# Minibinder variants against Lentilactobacillus glycerol dehydrogenase

Target, Lentilactobacillus glycerol dehydrogenase: MLHGERVAYGNLVQLSLEKHFEEIQVLLKLYGTLKLPRSLKELGFKAPSEKLVHQIAAETVTPEKAIHLLPFKVTEPAVAEAISRLEEITDKYKTSVTINN

Starting minibinder: SEIEEIMAALFNYEAKKKLNKKLEKKAEEEGASEEAKTAIKTLLKRAEKNQKVIDKALKKQQQ

Folding the sequences together gives this model.
């Protein structure tokens, strides 16, 4: 069993934050096969909302977090955008798979 | 607490190192594309690099 489904989701958020979208695309099929979460709904949130996205973003970048020790800035808007982009990418992938069947 | 657990995981590079090693093995077992295997290897390298930067910065705070 893979350690931490939430850590696996974090891989995709990190890629979205860094705008490595092709890397996300090539991982979506594998994540589906391994039943790893690709969206907030797959993480277990029944009706994820814009409010939830912003709450997660705000709480992940509080001043004490170790991420601020890295040589690049991680801001609340950037994290919120990264999560929102990942939601859209995953939705488009799921729609594409459904249509092509 | 669900949000708290997500926050703890999103930028936890030590946990990402461990996960990505396991994920690399699972990708091979599932016959994932070479692009997917390469993406996982890159994620592992980035997690290792980022954790090293964090560890170095934390040691500097102790000076």

All complex structures and binding effects here were predicted by computation rather than measured.

## 1. F11L and I54Y

Applied to the starting design, F11L with I54Y was predicted to strongly disfavor binding. The binder's loop residue Phe11 had nestled among the target's Gln14, Leu17, Thr60, Ile67 and Val79, whereas leucine reached only Lys65 and Ile67. In helix 3, Tyr54 kept the target's Ala66 and Leu69 but lost Leu70, and the binder's Tyr13 lost its hydrogen bond to target Gln14. Either mutation could have been responsible, and both were dropped.

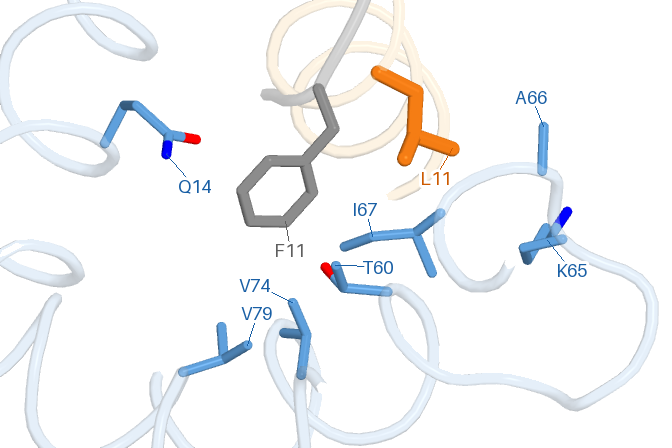
F11L, with the old side chain in gray, the new one in orange, and target residues including Lys65, Ile67 and Val79 in blue. In every panel, a dashed line is a polar contact in that particular model; only those that persist from model to model count as bonds in the text.

## 2. F11W

All told, the F11W variant was expected to bind more weakly and was discarded. Tryptophan kept most of phenylalanine's partners, added the target's Val74 and hydrogen-bonded to its Thr60 backbone. However, both it and the binder's Tyr13 lost touch with target Gln14, so the larger ring may have displaced its neighbors.

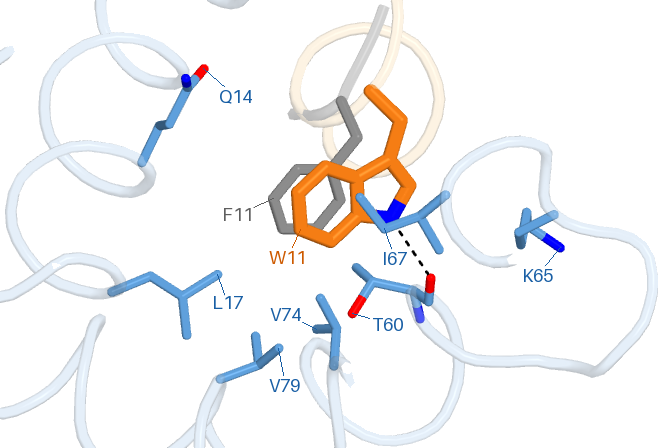
F11W beside the target's Leu17, Thr60, Ile67 and Val74.

## 3. I6L and V53I

Swapped into the starting design, I6L and V53I boosted predicted binding. In helix 1, Ile6 had touched only the target's Phe45, while leucine also reached its Tyr9, Leu43 and Ile56. In helix 3, the longer Ile53 added target Pro71 to the existing Leu70 contact. Fuller hydrophobic packing plausibly helped, though neither mutation was tested alone. This became the best design so far.

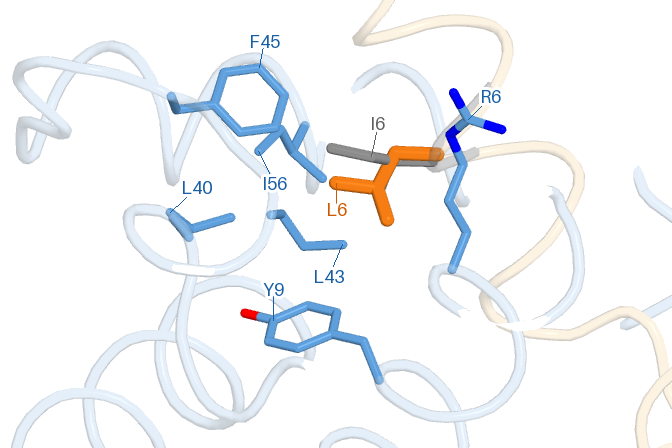
I6L among the target's Tyr9, Leu43, Phe45 and Ile56.

## 4. N50R

With N50R, modelled affinity improved, and the mutation was kept. Like asparagine, arginine lay against the target's Leu70 from helix 3, but its long, positively charged side chain also formed a salt bridge with target Glu18. The binder's Arg46 gave up that glutamate while keeping target Glu23. Giving each acid its own partner may have been the benefit.

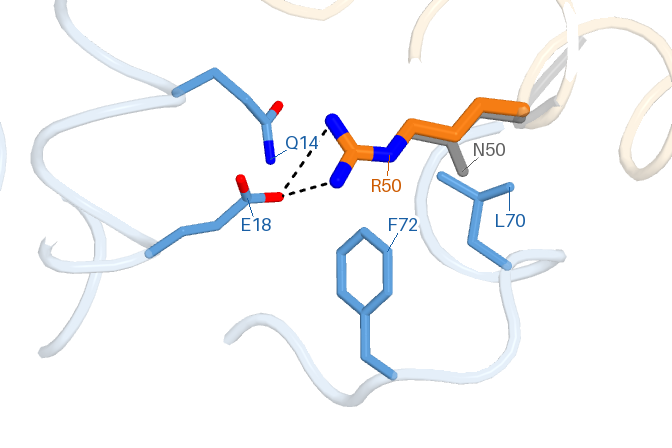
N50R near the target's Glu18 and Leu70.

## 5. K26R and I40V

Next came K26R with I40V, predicted to bind about as tightly as the best design so far. Arg26 in helix 2 met the target's Leu34 just as lysine had. In helix 3, the shorter Val40 only grazed target Leu27, but the binder's Leu43 picked up that residue, perhaps compensating. Neither mutation was kept.

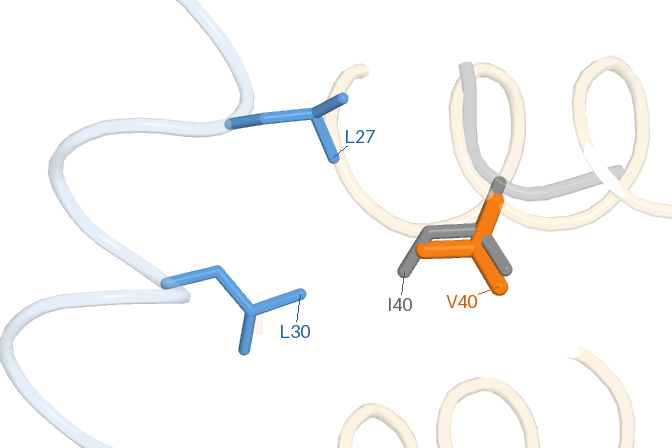
I40V facing the target's Leu27 and Leu30.

## 6. R46Q

For R46Q, computed affinity was essentially unaltered, so arginine stayed. Neutral glutamine exchanged the helix 3 salt bridge to the target's Glu23 for a hydrogen bond to its Glu18. That bridge appeared dispensable, at least with another polar contact in its place.

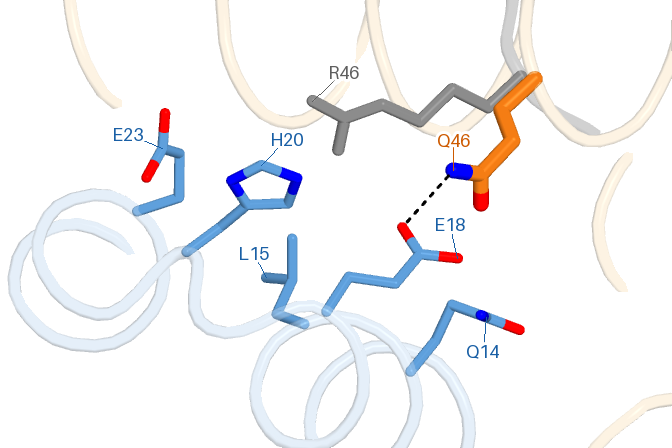
R46Q near the target's Glu18, His20 and Glu23.

## 7. A39T

Applied to the best design so far, A39T was predicted to be binding-neutral and was set aside. In helix 3, threonine kept alanine's contact with the target's Leu27 and reached its Glu23, but the neighboring binder residue Ile40 came away from that leucine. The extra bulk seemed merely to redistribute the packing.

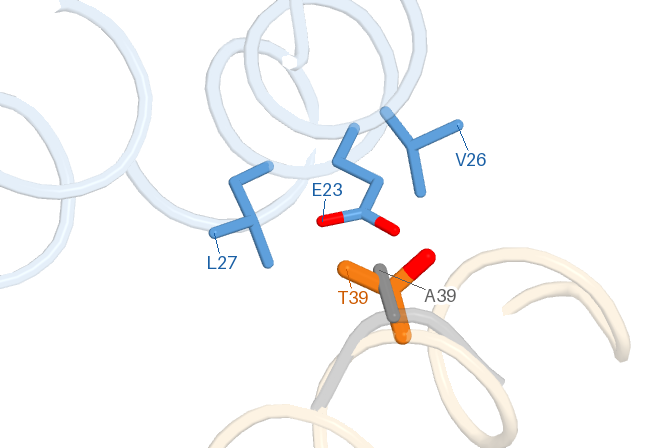
A39T beside the target's Glu23 and Leu27.

## 8. E30A

Overall, the E30A variant was expected to bind much as before and was not adopted. Glu30 in helix 2 had rested against the target's Thr33 and Leu34, which alanine scarcely reached, while the binder's Ala27 gained target Leu30. The glutamate had no salt bridge to lose, which may explain the tolerance.

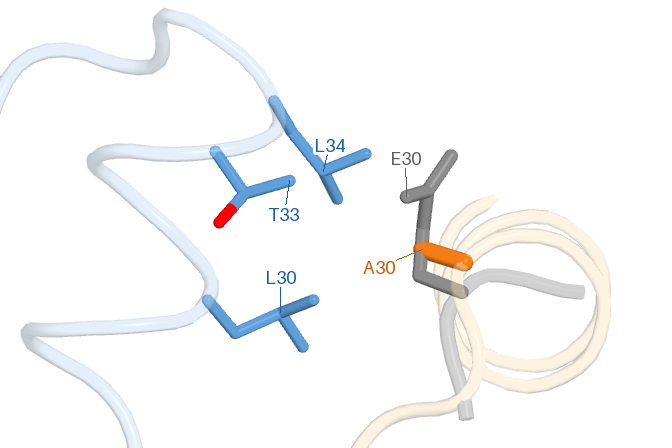
E30A opposite the target's Leu30, Thr33 and Leu34.

## 9. M7A and L19V

Introduced together, M7A and L19V strengthened predicted binding and gave a new best design so far. Both smaller residues kept their target partners: Glu59 and Thr60 for Ala7 in helix 1, and Val7 and Ala8 for Val19 in helix 2. The binder's Ile3 gained target Ile56, and its Glu4 came up against target Glu59 despite the like charge. Less bulk may have let helix 1 settle closer, but neither mutation could be credited alone.

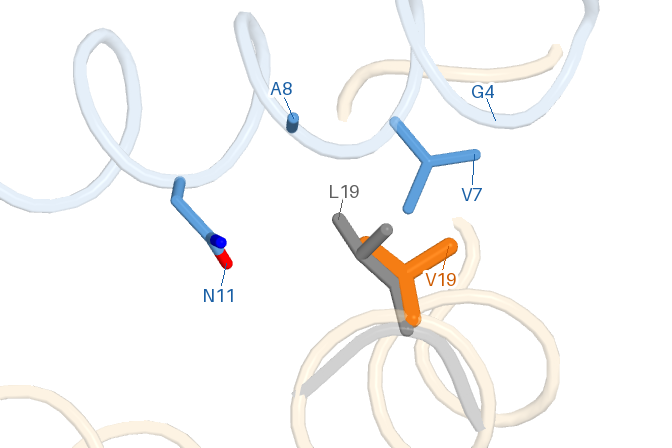
L19V against the target's Val7 and Ala8.

## 10. T42R and L58K

With T42R and L58K, both in helix 3, modelled affinity was maintained. Arg42 made a salt bridge with the target's Glu23, which threonine had only brushed, and Lys58 kept leucine's contact with target Leu69. The binder's Arg46 regained target Glu18, while its Tyr13 lost the hydrogen bond to target Gln14. The extra charge pairing brought no net gain, and the pair was dropped.

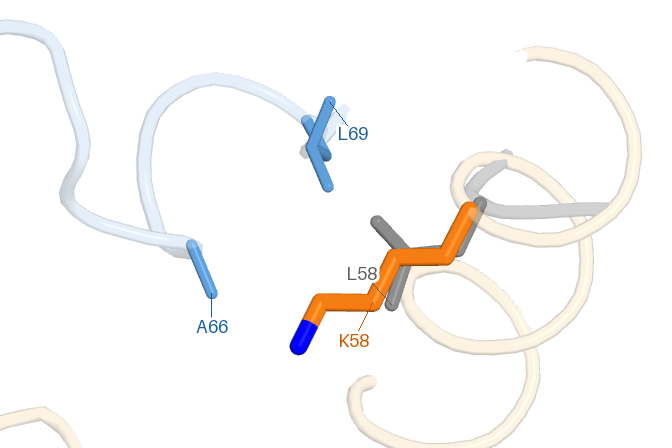
L58K near the target's Ala66 and Leu69.

## 11. R50A

The next mutation was R50A, and the result was predicted to be about as tight a binder as the best design so far. Alanine still touched the target's Leu70 but could not pair with its Glu18. The binder's Arg46 took over that salt bridge, possibly masking the loss. Arg50 was retained, but its earlier advantage evidently depended on context or on more than this bridge.

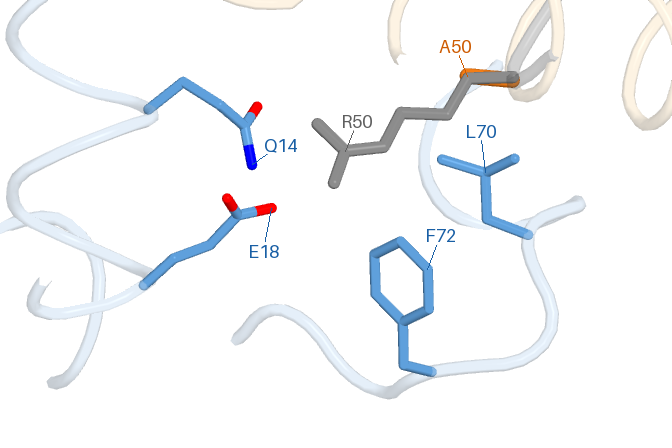
R50A near the target's Glu18 and Leu70.

## 12. L43A and R50N

For L43A with R50N, computed affinity was effectively unchanged. In helix 3, Ala43 lost leucine's contact with the target's Leu15 and hardly reached its Asn11. Asn50 kept target Leu70 but lost the Glu18 bridge, while the binder's Arg46 gained a hydrogen bond to target His20. The contacts did not readily explain why these losses cost so little. Neither mutation was carried forward.

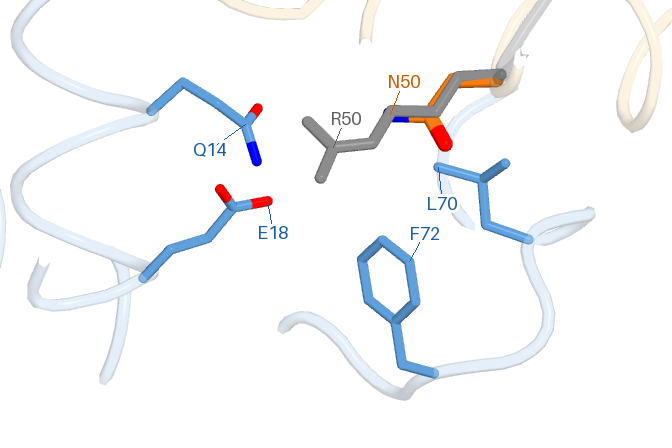
R50N beside the target's Glu18 and Leu70.

## 13. L6N

Swapped into the best design so far, L6N did not appreciably alter predicted binding, and leucine stayed. Asparagine held on to the target's Arg6, Leu43 and Phe45 but lost its Tyr9 and Ile56. A polar amide would normally suit this oily patch poorly, so the result cautioned against crediting Leu6 alone for the gain in variant 3.

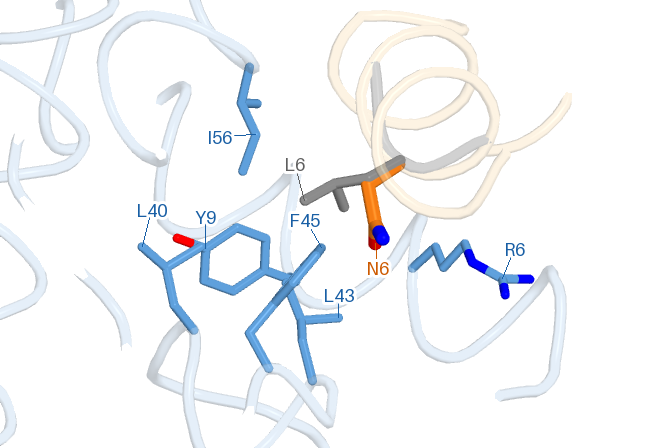
L6N among the target's Arg6, Tyr9, Leu43, Phe45 and Ile56.

## 14. E4V and F11V

On balance, the E4V and F11V variant was expected to bind about equally well and was not kept. Val4 in helix 1 still touched the target's Glu59, without the like-charge pairing. Val11 retained only Ile67 of phenylalanine's target partners, and the hydrogen bond to target Gln14 passed from the binder's Tyr13 to its Lys16. Relief of repulsion might have offset the emptier pocket, but the mutations were not tested separately.

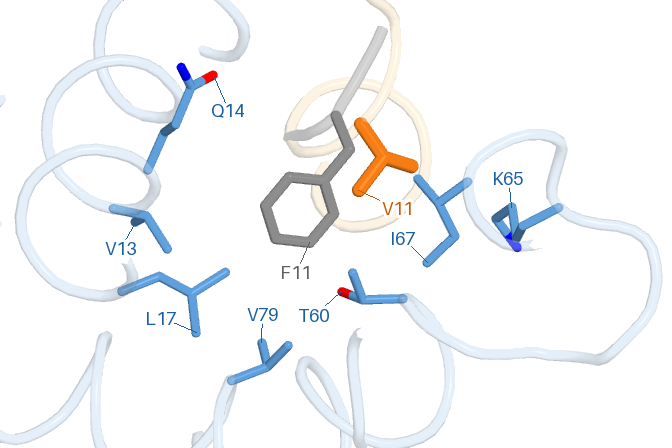
F11V facing the target's Leu17, Thr60, Ile67 and Val79.

## 15. L43S and R46Y

With L43S and R46Y in helix 3, modelled affinity worsened, and both were discarded. Ser43 kept the target's Asn11 and Leu15 and added hydrogen bonds to the former. Tyr46 traded the salt bridge with target Glu23 for contacts with Gln14 and Glu18 and a hydrogen bond to His20. Farther off, the binder's Leu10, Phe11 and Tyr13 lost their links to target Thr60, Ile67 and Gln14, respectively. Since Ala43 and Gln46 had been tolerated, the trouble may have been this wider shift more than the loss of either original side chain.

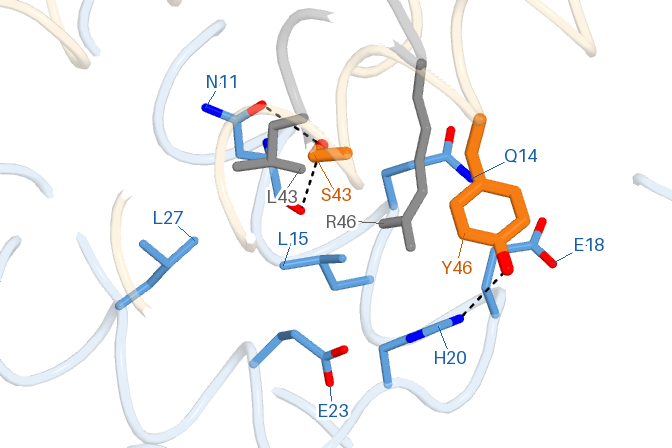
L43S and R46Y near the target's Asn11, Leu15, Glu18, His20 and Glu23.

## 16. E4D and V19L

Tried next, E4D with V19L was predicted to bind about as tightly as the best design so far, which stood. The shorter Asp4 no longer rested against the target's Glu59 but kept a negative charge near it. Leu19 met target Val7 and Ala8 as valine had. This hinted that M7A mattered more than L19V in variant 9, although E4D clouded the comparison.

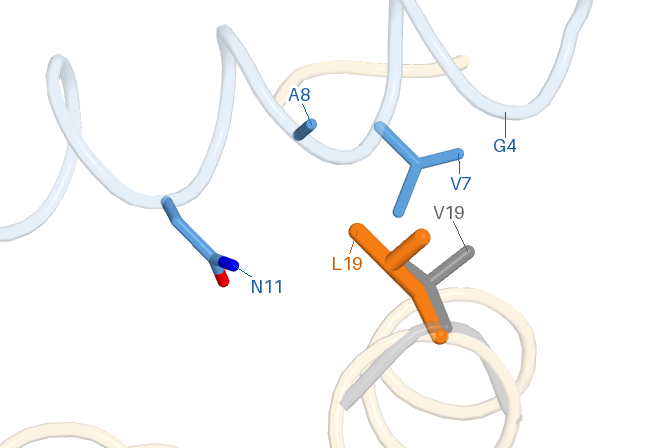
V19L against the target's Val7 and Ala8.

## What the predictions favored

The best design overall came from variant 9. It carried I6L, M7A, L19V, N50R and V53I and was predicted to bind far better than the start.

Final sequence: SEIEELAAALFNYEAKKKVNKKLEKKAEEEGASEEAKTAIKTLLKRAEKRQKIIDKALKKQQQ

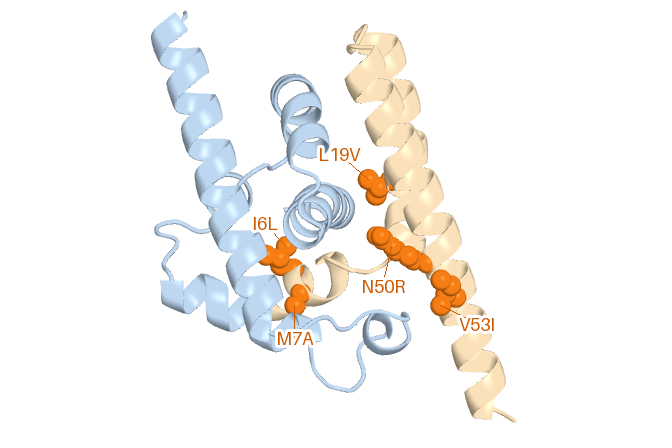
The whole final complex, with the target in pale blue, the binder in pale orange and side chains that differ from the start as orange spheres.

The predictions favored a largely hydrophobic interface across all three binder helices. In helix 1, Ile3 and Leu6 covered the target surface around Phe45, Leu52 and Ile56, with a small alanine at position 7. Phenylalanine was the best-supported choice at position 11, facing the target's Leu17, Ile67 and Val79, although valine was tolerated alongside E4V. In helix 2, valine or leucine at position 19 suited target Val7 and Ala8, and Tyr13 hydrogen-bonded to target Gln14. In helix 3, aliphatic residues at 53 and 54 covered target Leu70 and its neighbors.

Arginine at binder position 50, opposite target Glu18, was the only mutation to improve predicted binding by itself, yet it later proved replaceable. Extra positive charge toward target Glu23 brought no evident gain, and binder positions 26, 30, 39 and 40 tolerated the substitutions tried.

The predictions argued against tryptophan at position 11 and against the pairs F11L with I54Y and L43S with R46Y. Each introduced a large aromatic residue and disturbed contacts around the binder's Phe11 and Tyr13, so new hydrogen bonds or added bulk looked worthwhile only if the surrounding fit survived.